# Design review: a nanobody against a Lacihabitans soyangensis CHAP domain-containing protein

This site asks a binder to cover small nonpolar side chains and exposed backbone while accommodating the acidic and basic groups among them. It is a largely helical surface on a CHAP domain-containing protein from Lacihabitans soyangensis. All structures and binding changes here are computed predictions, unconfirmed by measurement.

Target sequence: MLSDSRVAVIEVAKKDVGLIEGKSNTGFTQKYAQRWNEAHPKGKLALNSAYCGLAVWYWYRGAGLDPNISFSPRALNWKTNCVKPVSFFGLTIKDIEGIPMASAVVYKNSWGNHVGLFEKAIMADIYTYEGNTSSARSVTKYPSRKEGVFYLKTSVNNKDLKPIYYCDCIKQSKAI

Starting nanobody: EVQLVESGGGLVQAGGSLRLSCVASGITLSNDILAWYRQPPGNERDWVATIIDRGTYYADSVKGRFTVSRDNAKNTLYLQMNSLEPEDTATYYCWDFDQYIWGQGTLVTVSS

Predicted starting complex, target first:
């Protein structure tokens, strides 16, 4: 069950890779806030809301799971509502390569937090599905910088977008 | 109007088989993420199986016994349930994630 659930979450995210957002988070990426609003009719978000956390939630929902972060989809809530958050500080390469598939990875950058969906690690590089981000870290090369949903490679030592926590959200999820 | 309608439920002896159908109207299922859930009497809803494109994914409790499939020409999602156990007794629901709709459910009762 859990391994099939993990693969299912990744496969939902994979269907969204290459979605390019319009100005100010418009276009197809508005579906993330739209689905949140359908599930949370008394806490609706603007359709052009920042959506990195909403995307991870959406991918969980597409796999039939509620990741139990229900009071807000903001990026940091993937750590604060995590039952067993794990800090990246002091992890060995073996620890990083052992991060469970479909974990949420919370990042710190200069303006706040970001979150993505973990697939795998190879040495100190993590591979994630992320929305509300640029194509700069994308495994697939784009002719010019795009904003949207991508499959990305990030060093755990990246100074500009530093992975700080992960949460194995599968273990706290319930069926929707 | 968009609808999902489950059918094929009923009473079956342990060890038996049933095939559930979920027919969609008002939408086309062909590219949608689709799933089966079940709710045992008096219990929370459980995930059963999901189909994403050609991939199929199963709860551990049904893996090897149940098969989810899609017939795009008939706009129908199927759940083939073999080697049924009393613990499989539940109302079975079809779910279309892309349209965010549930079916009404079909009851499966497995007697010992």
């Amino acid at each position: 069950m859990l391994s099939d659930s993990r693969v299912a979450v990744i496969e939902v995210a994979k269907k969204d890779v290459g979605l390019i957002e319009g100005k100010s988070n418009t276009g197809f990426t508005q579906k993330y806030a739209q689905r949140w609003n359908e599930a949370h009719p008394k806490g609706k978000l603007a359709l052009n809301s920042a959506y990195c956390g909403l995307a991870v939630w959406y991918w969980y929902r597409g796999a039939g799971l509620d990741p139990n972060i229900s009071f807000s989809p903001r990026a940091l809530n993937w750590k604060t509502n995590c039952v067993k958050p794990v800090s990246f500080f002091g992890l060995t390469i073996k620890d990083i390569e052992g991060i469970p598939m479909a974990s949420a990875v919370v990042y710190k950058n200069s303006w706040g937090n970001h979150v993505g969906l973990f697939e795998k690690a190879i040495m100190a590089d993590i591979y994630t599905y992320e929305g509300n981000t640029s194509s700069a870290r994308s495994v697939t090369k784009y002719p010019s910088r795009k904003e949207g949903v991508f499959y990305l490679k990030t060093s755990v030592n990246n100074k500009d977008l530093k992975p700080i926590y992960y949460c194995d959200c599968i273990k706290q999820s319930k069926a929707i | 109007e968009v609808q999902l309608v489950e059918s094929g439920g009923g009473l079956v002896q342990a060890g038996g088989s049933l095939r559930l159908s979920c027919v969609a109207s008002g939408i086309t299922l062909s590219n949608d993420i689709l799933a089966w859930y079940r709710q045992p009497p008096g219990n929370e809803r459980d995930w059963v199986a999901t189909i994403i494109d050609r991939g199929t994914y199963y709860a551990d409790s049904v893996k090897g016994r149940f098969t989810v499939s899609r017939d795009n020409a008939k706009n129908t999602l199927y759940l083939q349930m073999n080697s049924l156990e009393p613990e499989d007794t539940a109302t079975y629901y079809c779910w279309d994630f892309d349209q965010y709709i549930w079916g009404q459910g079909t009851l499966v009762t497995v007697s010992s």

Numbering is sequential along each chain, not an antibody scheme. Target residues are always marked as such; all others are the nanobody's.

## Y57R+Y100E

Y57 in CDR2 lies against target D4, V7, A8 and E11, while Y100 in CDR3 touches target R35 and hydrogen-bonds to target R61. Compared with the starting design, Y57R+Y100E produces much looser predicted binding. No reliable pose emerges, so neither mutation can be singled out. The start remains the working design.

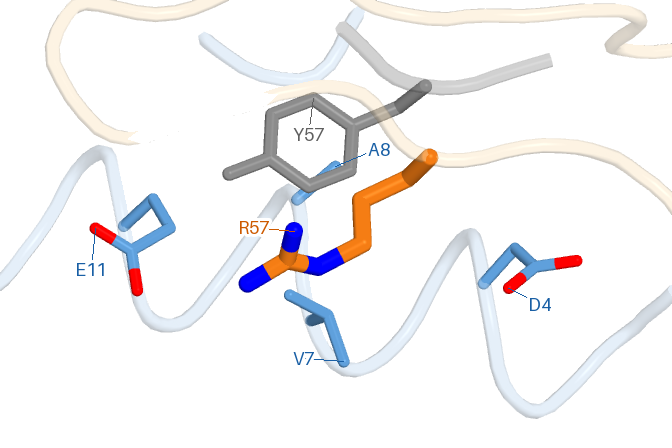
Y57R, with the old side chain gray, the new one orange, and target D4, V7, A8 and E11 blue. In every panel, a dashed line is a polar contact in that particular model; some don't hold up in repeat predictions, and the text doesn't count them.

## N31Q

N31 in CDR1 makes a backbone hydrogen bond to target K15. For N31Q, binding is predicted to deteriorate. The bond survives, so the contacts do not explain the loss. N31 stays.

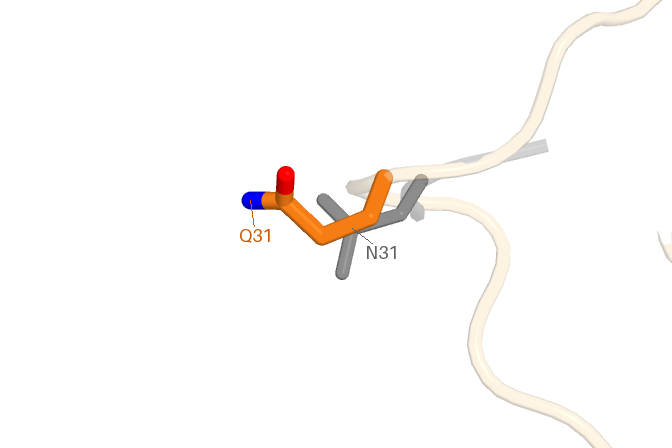
N31Q, with no target residue near enough to draw.

## I33L+Y100I

I33 in CDR1 rests on target V12 and K15, and Y100 engages target R35 and R61. Predicted affinity for I33L+Y100I is severely compromised. The variant cannot be placed reliably and is dropped. Altered branching at 33 or the missing hydroxyl at 100 could contribute.

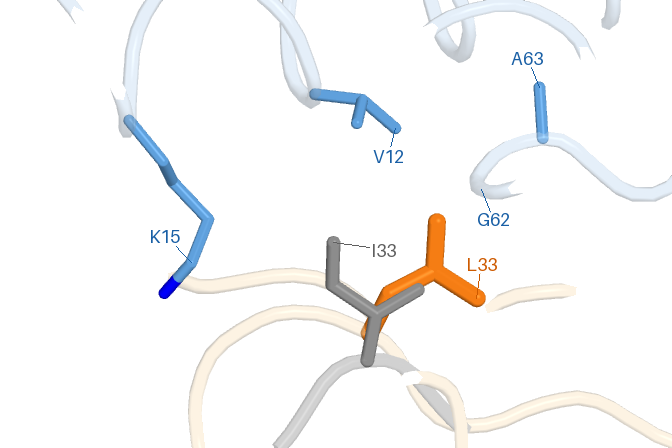
I33L overlaid on the earlier pose, beside target V12, K15, G62 and A63.

## I52T+Y57F

I52 in CDR2 touches target A8, E11 and K15, on the helix that Y57 also covers. Against the working design, I52T+Y57F computes as strongly negative for binding. Its placement is uncertain, perhaps because threonine offers less nonpolar surface or phenylalanine lacks the hydroxyl. Neither is kept.

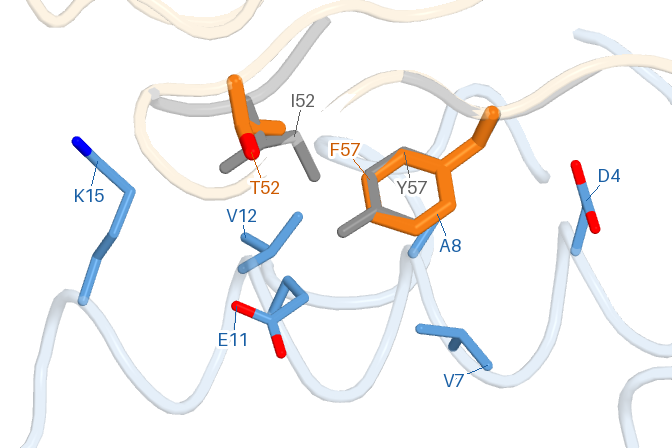
I52T+Y57F on the earlier pose, with target D4, V7, A8, E11, V12 and K15.

## Y57N+Y58T

Y57 covers the target helix, and its CDR2 neighbor Y58 makes a backbone hydrogen bond to target D4. Y57N+Y58T produces far looser modelled binding than the working design. No dependable complex results, possibly through loss of aromatic surface, and the pair is set aside.

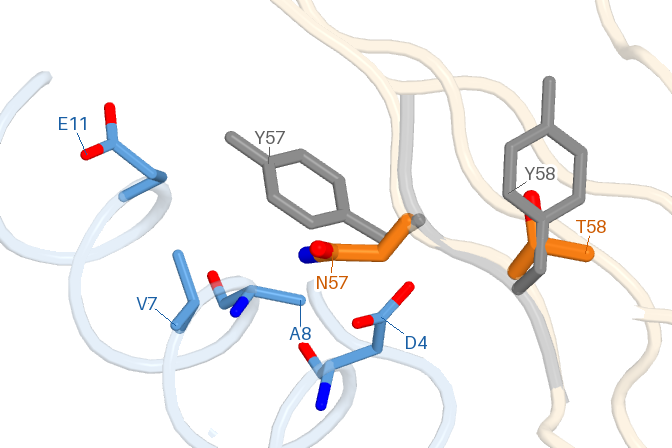
Y57N+Y58T on the earlier pose, near target D4, V7, A8 and E11.

## T50V

T50 in CDR2 only grazes target A63. For T50V, binding is expected to improve. Valine lightly touches target A8, G62 and A63, and replacing a hydroxyl with a methyl plausibly suits this nonpolar patch.

Framework W47 also gains contact with target S5 and a hydrogen bond to the backbone of target A63. F97 gains packing against target R35, while N31 loses its bond to target K15. The benefit may therefore come partly from the interface resettling. T50V enters the working design.

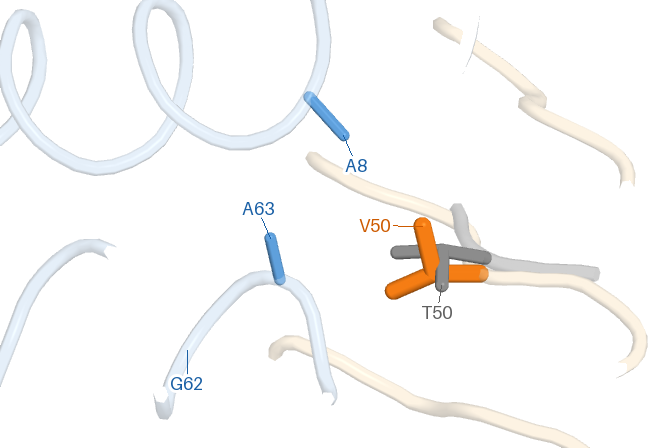
T50V beside target A8, G62 and A63.

## Y58K+F97W

The nanobody's Y58 bonds through backbone to target D4. F97 in CDR3 lies against target R35, Y58, R61 and G62, with a backbone hydrogen bond to target R35. Predicted affinity for Y58K+F97W is improved.

Both positions keep their partners, although Y100 loses a contact with target A39. The larger indole may cover its patch better, and lysine may complement the charge of target D4, but their contributions cannot be separated. Both are carried forward.

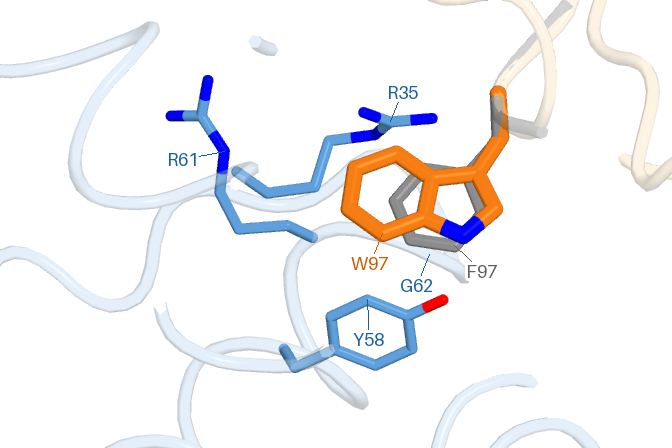
F97W among target R35, Y58, R61 and G62.

## Y57V+Y100D

Y57 still covers the target helix; Y100 now touches target R35 and E38 and bonds to target R61. Y57V+Y100D computes as strongly negative for binding. It yields no trustworthy pose and is discarded. Valine may be too short, or aspartate may repel target E38.

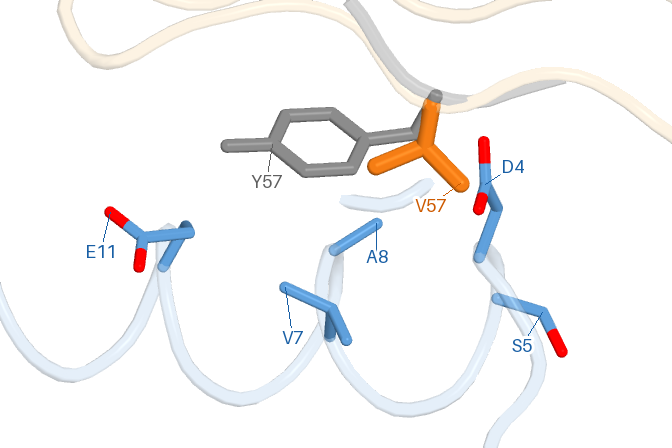
Y57V on the earlier pose, with target D4, S5, V7, A8 and E11.

## Y57N+W97R

Y57 meets the helix around target A8, and W97 meets target R35, Y58, R61 and G62. Y57N+W97R produces much looser predicted binding. The geometry is unresolved, but both aromatic side chains are gone, and arginine could repel the target's arginines. The working design stands.

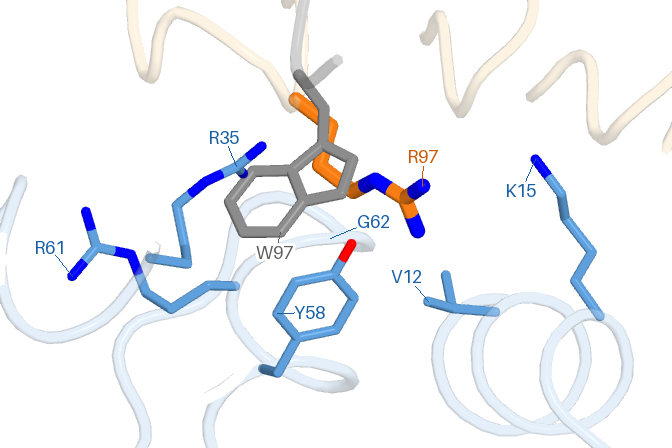
W97R with target V12, K15, R35, Y58, R61 and G62.

## Y57K+Q99F

Y57 contacts target D4, V7, A8 and E11, whereas Q99 in CDR3 just brushes target R35. For Y57K+Q99F, modelled binding deteriorates sharply. No clear pose appears, and neither mutation is retained. Any attraction between lysine and the target's acids seems insufficient to rescue the pair.

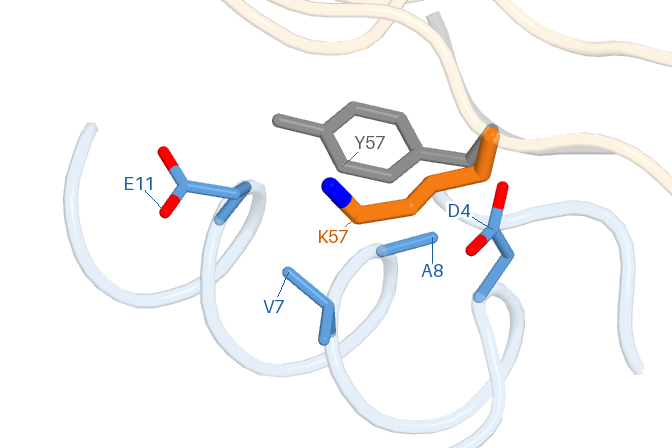
Y57K on the earlier pose, beside target D4, V7, A8 and E11.

## W97Q+Y100T

W97 and Y100 both engage target R35 and R61. Expected affinity for W97Q+Y100T is badly compromised. The variant has no settled placement and is dropped. Aromatic faces pack well against arginine, so removing both may leave CDR3 too little grip.

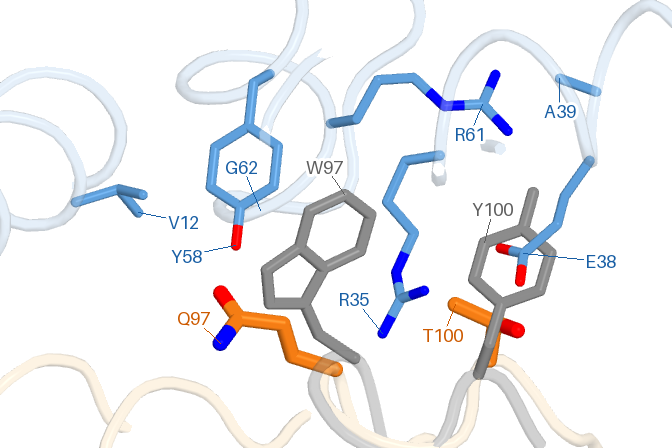
W97Q+Y100T on the earlier pose, near target R35, E38, Y58 and R61.

## W95L+Y100Q

W95 in CDR3 rests against target I176, and Y100 contacts target R35, E38 and R61. The computed effect of W95L+Y100Q on binding is strongly negative. Lost packing at the target's C-terminus is a possible cause, though no reliable pose shows it. The pair is not adopted.

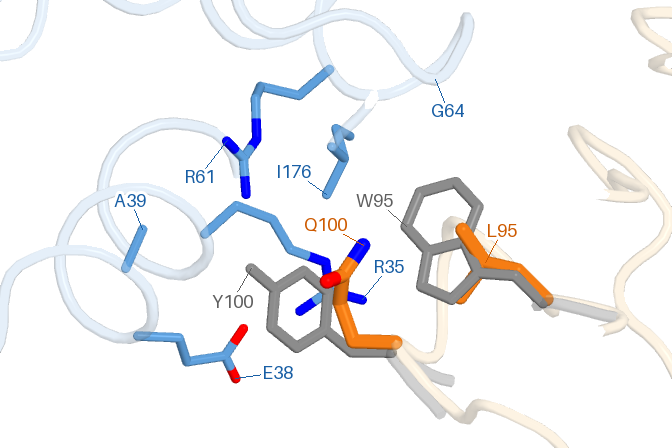
W95L+Y100Q on the earlier pose, with target R35, E38, R61, G64 and I176.

## Y57R

Here Y57, which lies on target D4, V7, A8 and E11, changes alone. Y57R produces far looser predicted binding than the working design. This mutation is enough to lose a dependable pose, suggesting that tyrosine's fit matters more than offering a positive charge to the nearby acids. Y57 stays.

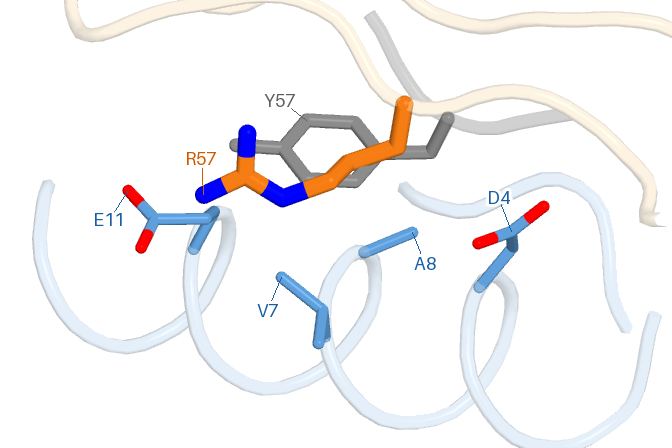
Y57R beside target D4, V7, A8 and E11.

## I52T+Y100R

I52 now touches target A8, E11 and V12, while Y100 meets target R35, E38 and R61. For I52T+Y100R, binding is predicted to deteriorate greatly. With the pose uncertain, reduced nonpolar packing and repulsion between arginines are only candidate explanations. Neither mutation is kept.

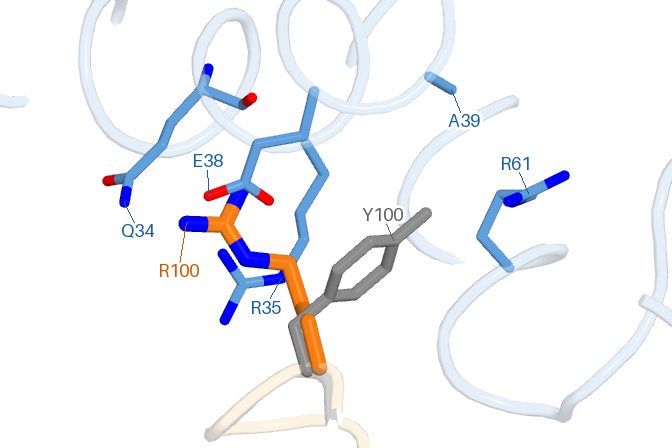
Y100R on the earlier pose, among target Q34, R35, E38, A39 and R61.

## Y100W

Y100 lies against target R35 and E38 and hydrogen-bonds to target R61. Modelled affinity for Y100W is severely compromised. Tryptophan touches target R35, A39 and R61, without the hydrogen bond or the contact with target E38. Its bulk may fit poorly here, and it is rejected.

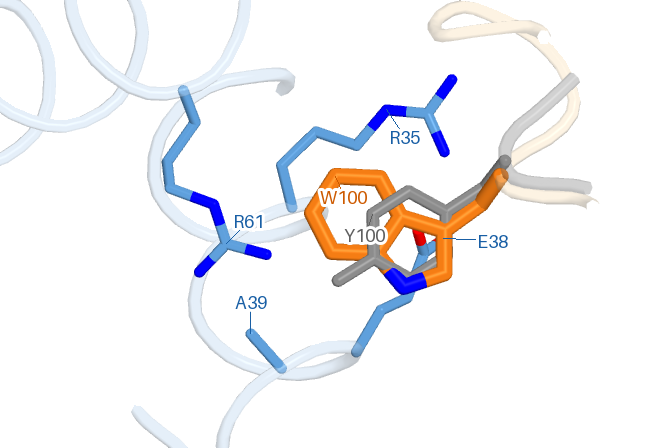
Y100W with target R35, E38, A39 and R61.

## S30E+Y100Q

S30 in CDR1 has no persistent target contact, while Y100 engages target R35, E38 and R61. Against the working design, S30E+Y100Q computes as positive for binding. E30 also lacks a steady partner, and Q100 touches only target R35, so the contacts do not explain the gain.

Glutamate might act through longer-range electrostatics, or glutamine might fit more easily. The hydrogen bond to target R61 appears dispensable, and W95L becomes the likelier culprit in W95L+Y100Q. Both S30E and Y100Q are carried forward.

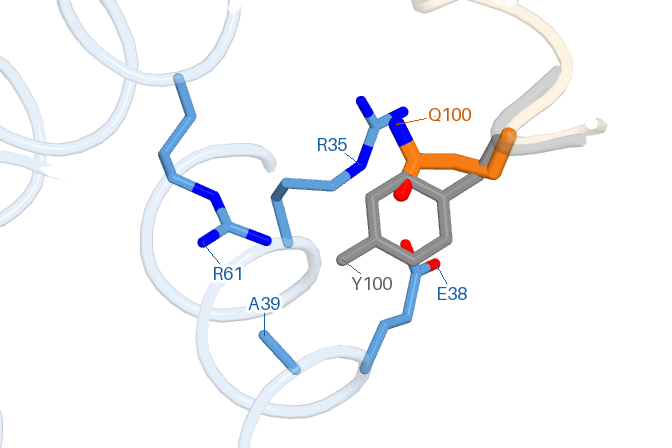
Y100Q with target R35, E38, A39 and R61.

## D53N+Y57P

D53 in CDR2 forms a salt bridge with target K15, and Y57 covers the same helix. D53N+Y57P produces much looser predicted binding. No credible pose remains, and the pair is dropped. Asparagine removes the charge, while proline removes the aromatic ring and constrains the backbone; either could be responsible.

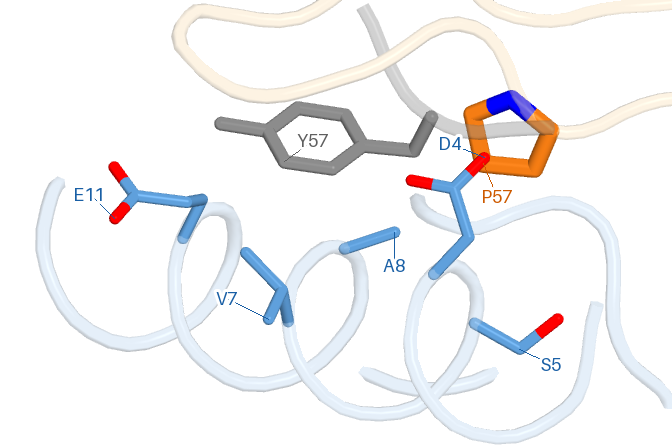
Y57P near target D4, S5, V7, A8 and E11.

## S30E+T50V+Y58K+F97W+Y100Q

The best design overall carries these mutations. It is predicted to bind far better than the start, with a confidently modelled interface.

Final sequence: EVQLVESGGGLVQAGGSLRLSCVASGITLENDILAWYRQPPGNERDWVAVIIDRGTYKADSVKGRFTVSRDNAKNTLYLQMNSLEPEDTATYYCWDWDQQIWGQGTLVTVSS

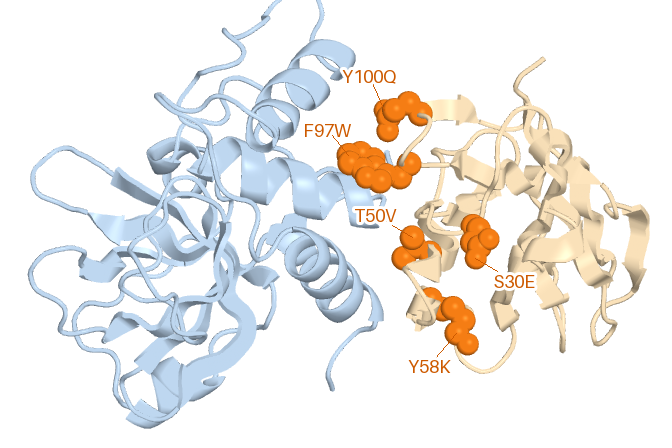
The final complex, with the target pale blue, the nanobody pale orange and the mutated side chains as orange spheres.

## What this target wants

Along the helix from target D4 to K15, the predictions favor nonpolar packing flanked by complementary charges. Y57, I52 and I33 supply the packing, while K63 pairs with target D4 and D53 with target K15. Valine is favored over threonine at 50.

Around target R35 and R61, the favored arrangement is an aromatic W97 with a smaller, neutral Q100, although these arrive together with K58 and E30, respectively. W95 and framework Y37, R45, W47 and W102 hold the region around target G64 and the target's C-terminus through aromatic packing and hydrogen bonds to its backbone.

The predictions argue against arginine at 57, tryptophan at 100 and, less strongly, glutamine at 31, each tested alone. Every other variant that replaces Y57 also fares much worse, as do those that alter I33, I52, D53 or W95 or remove the aromatic at 97. That evidence comes from paired mutations, so it supports keeping these side chains without showing that each is essential.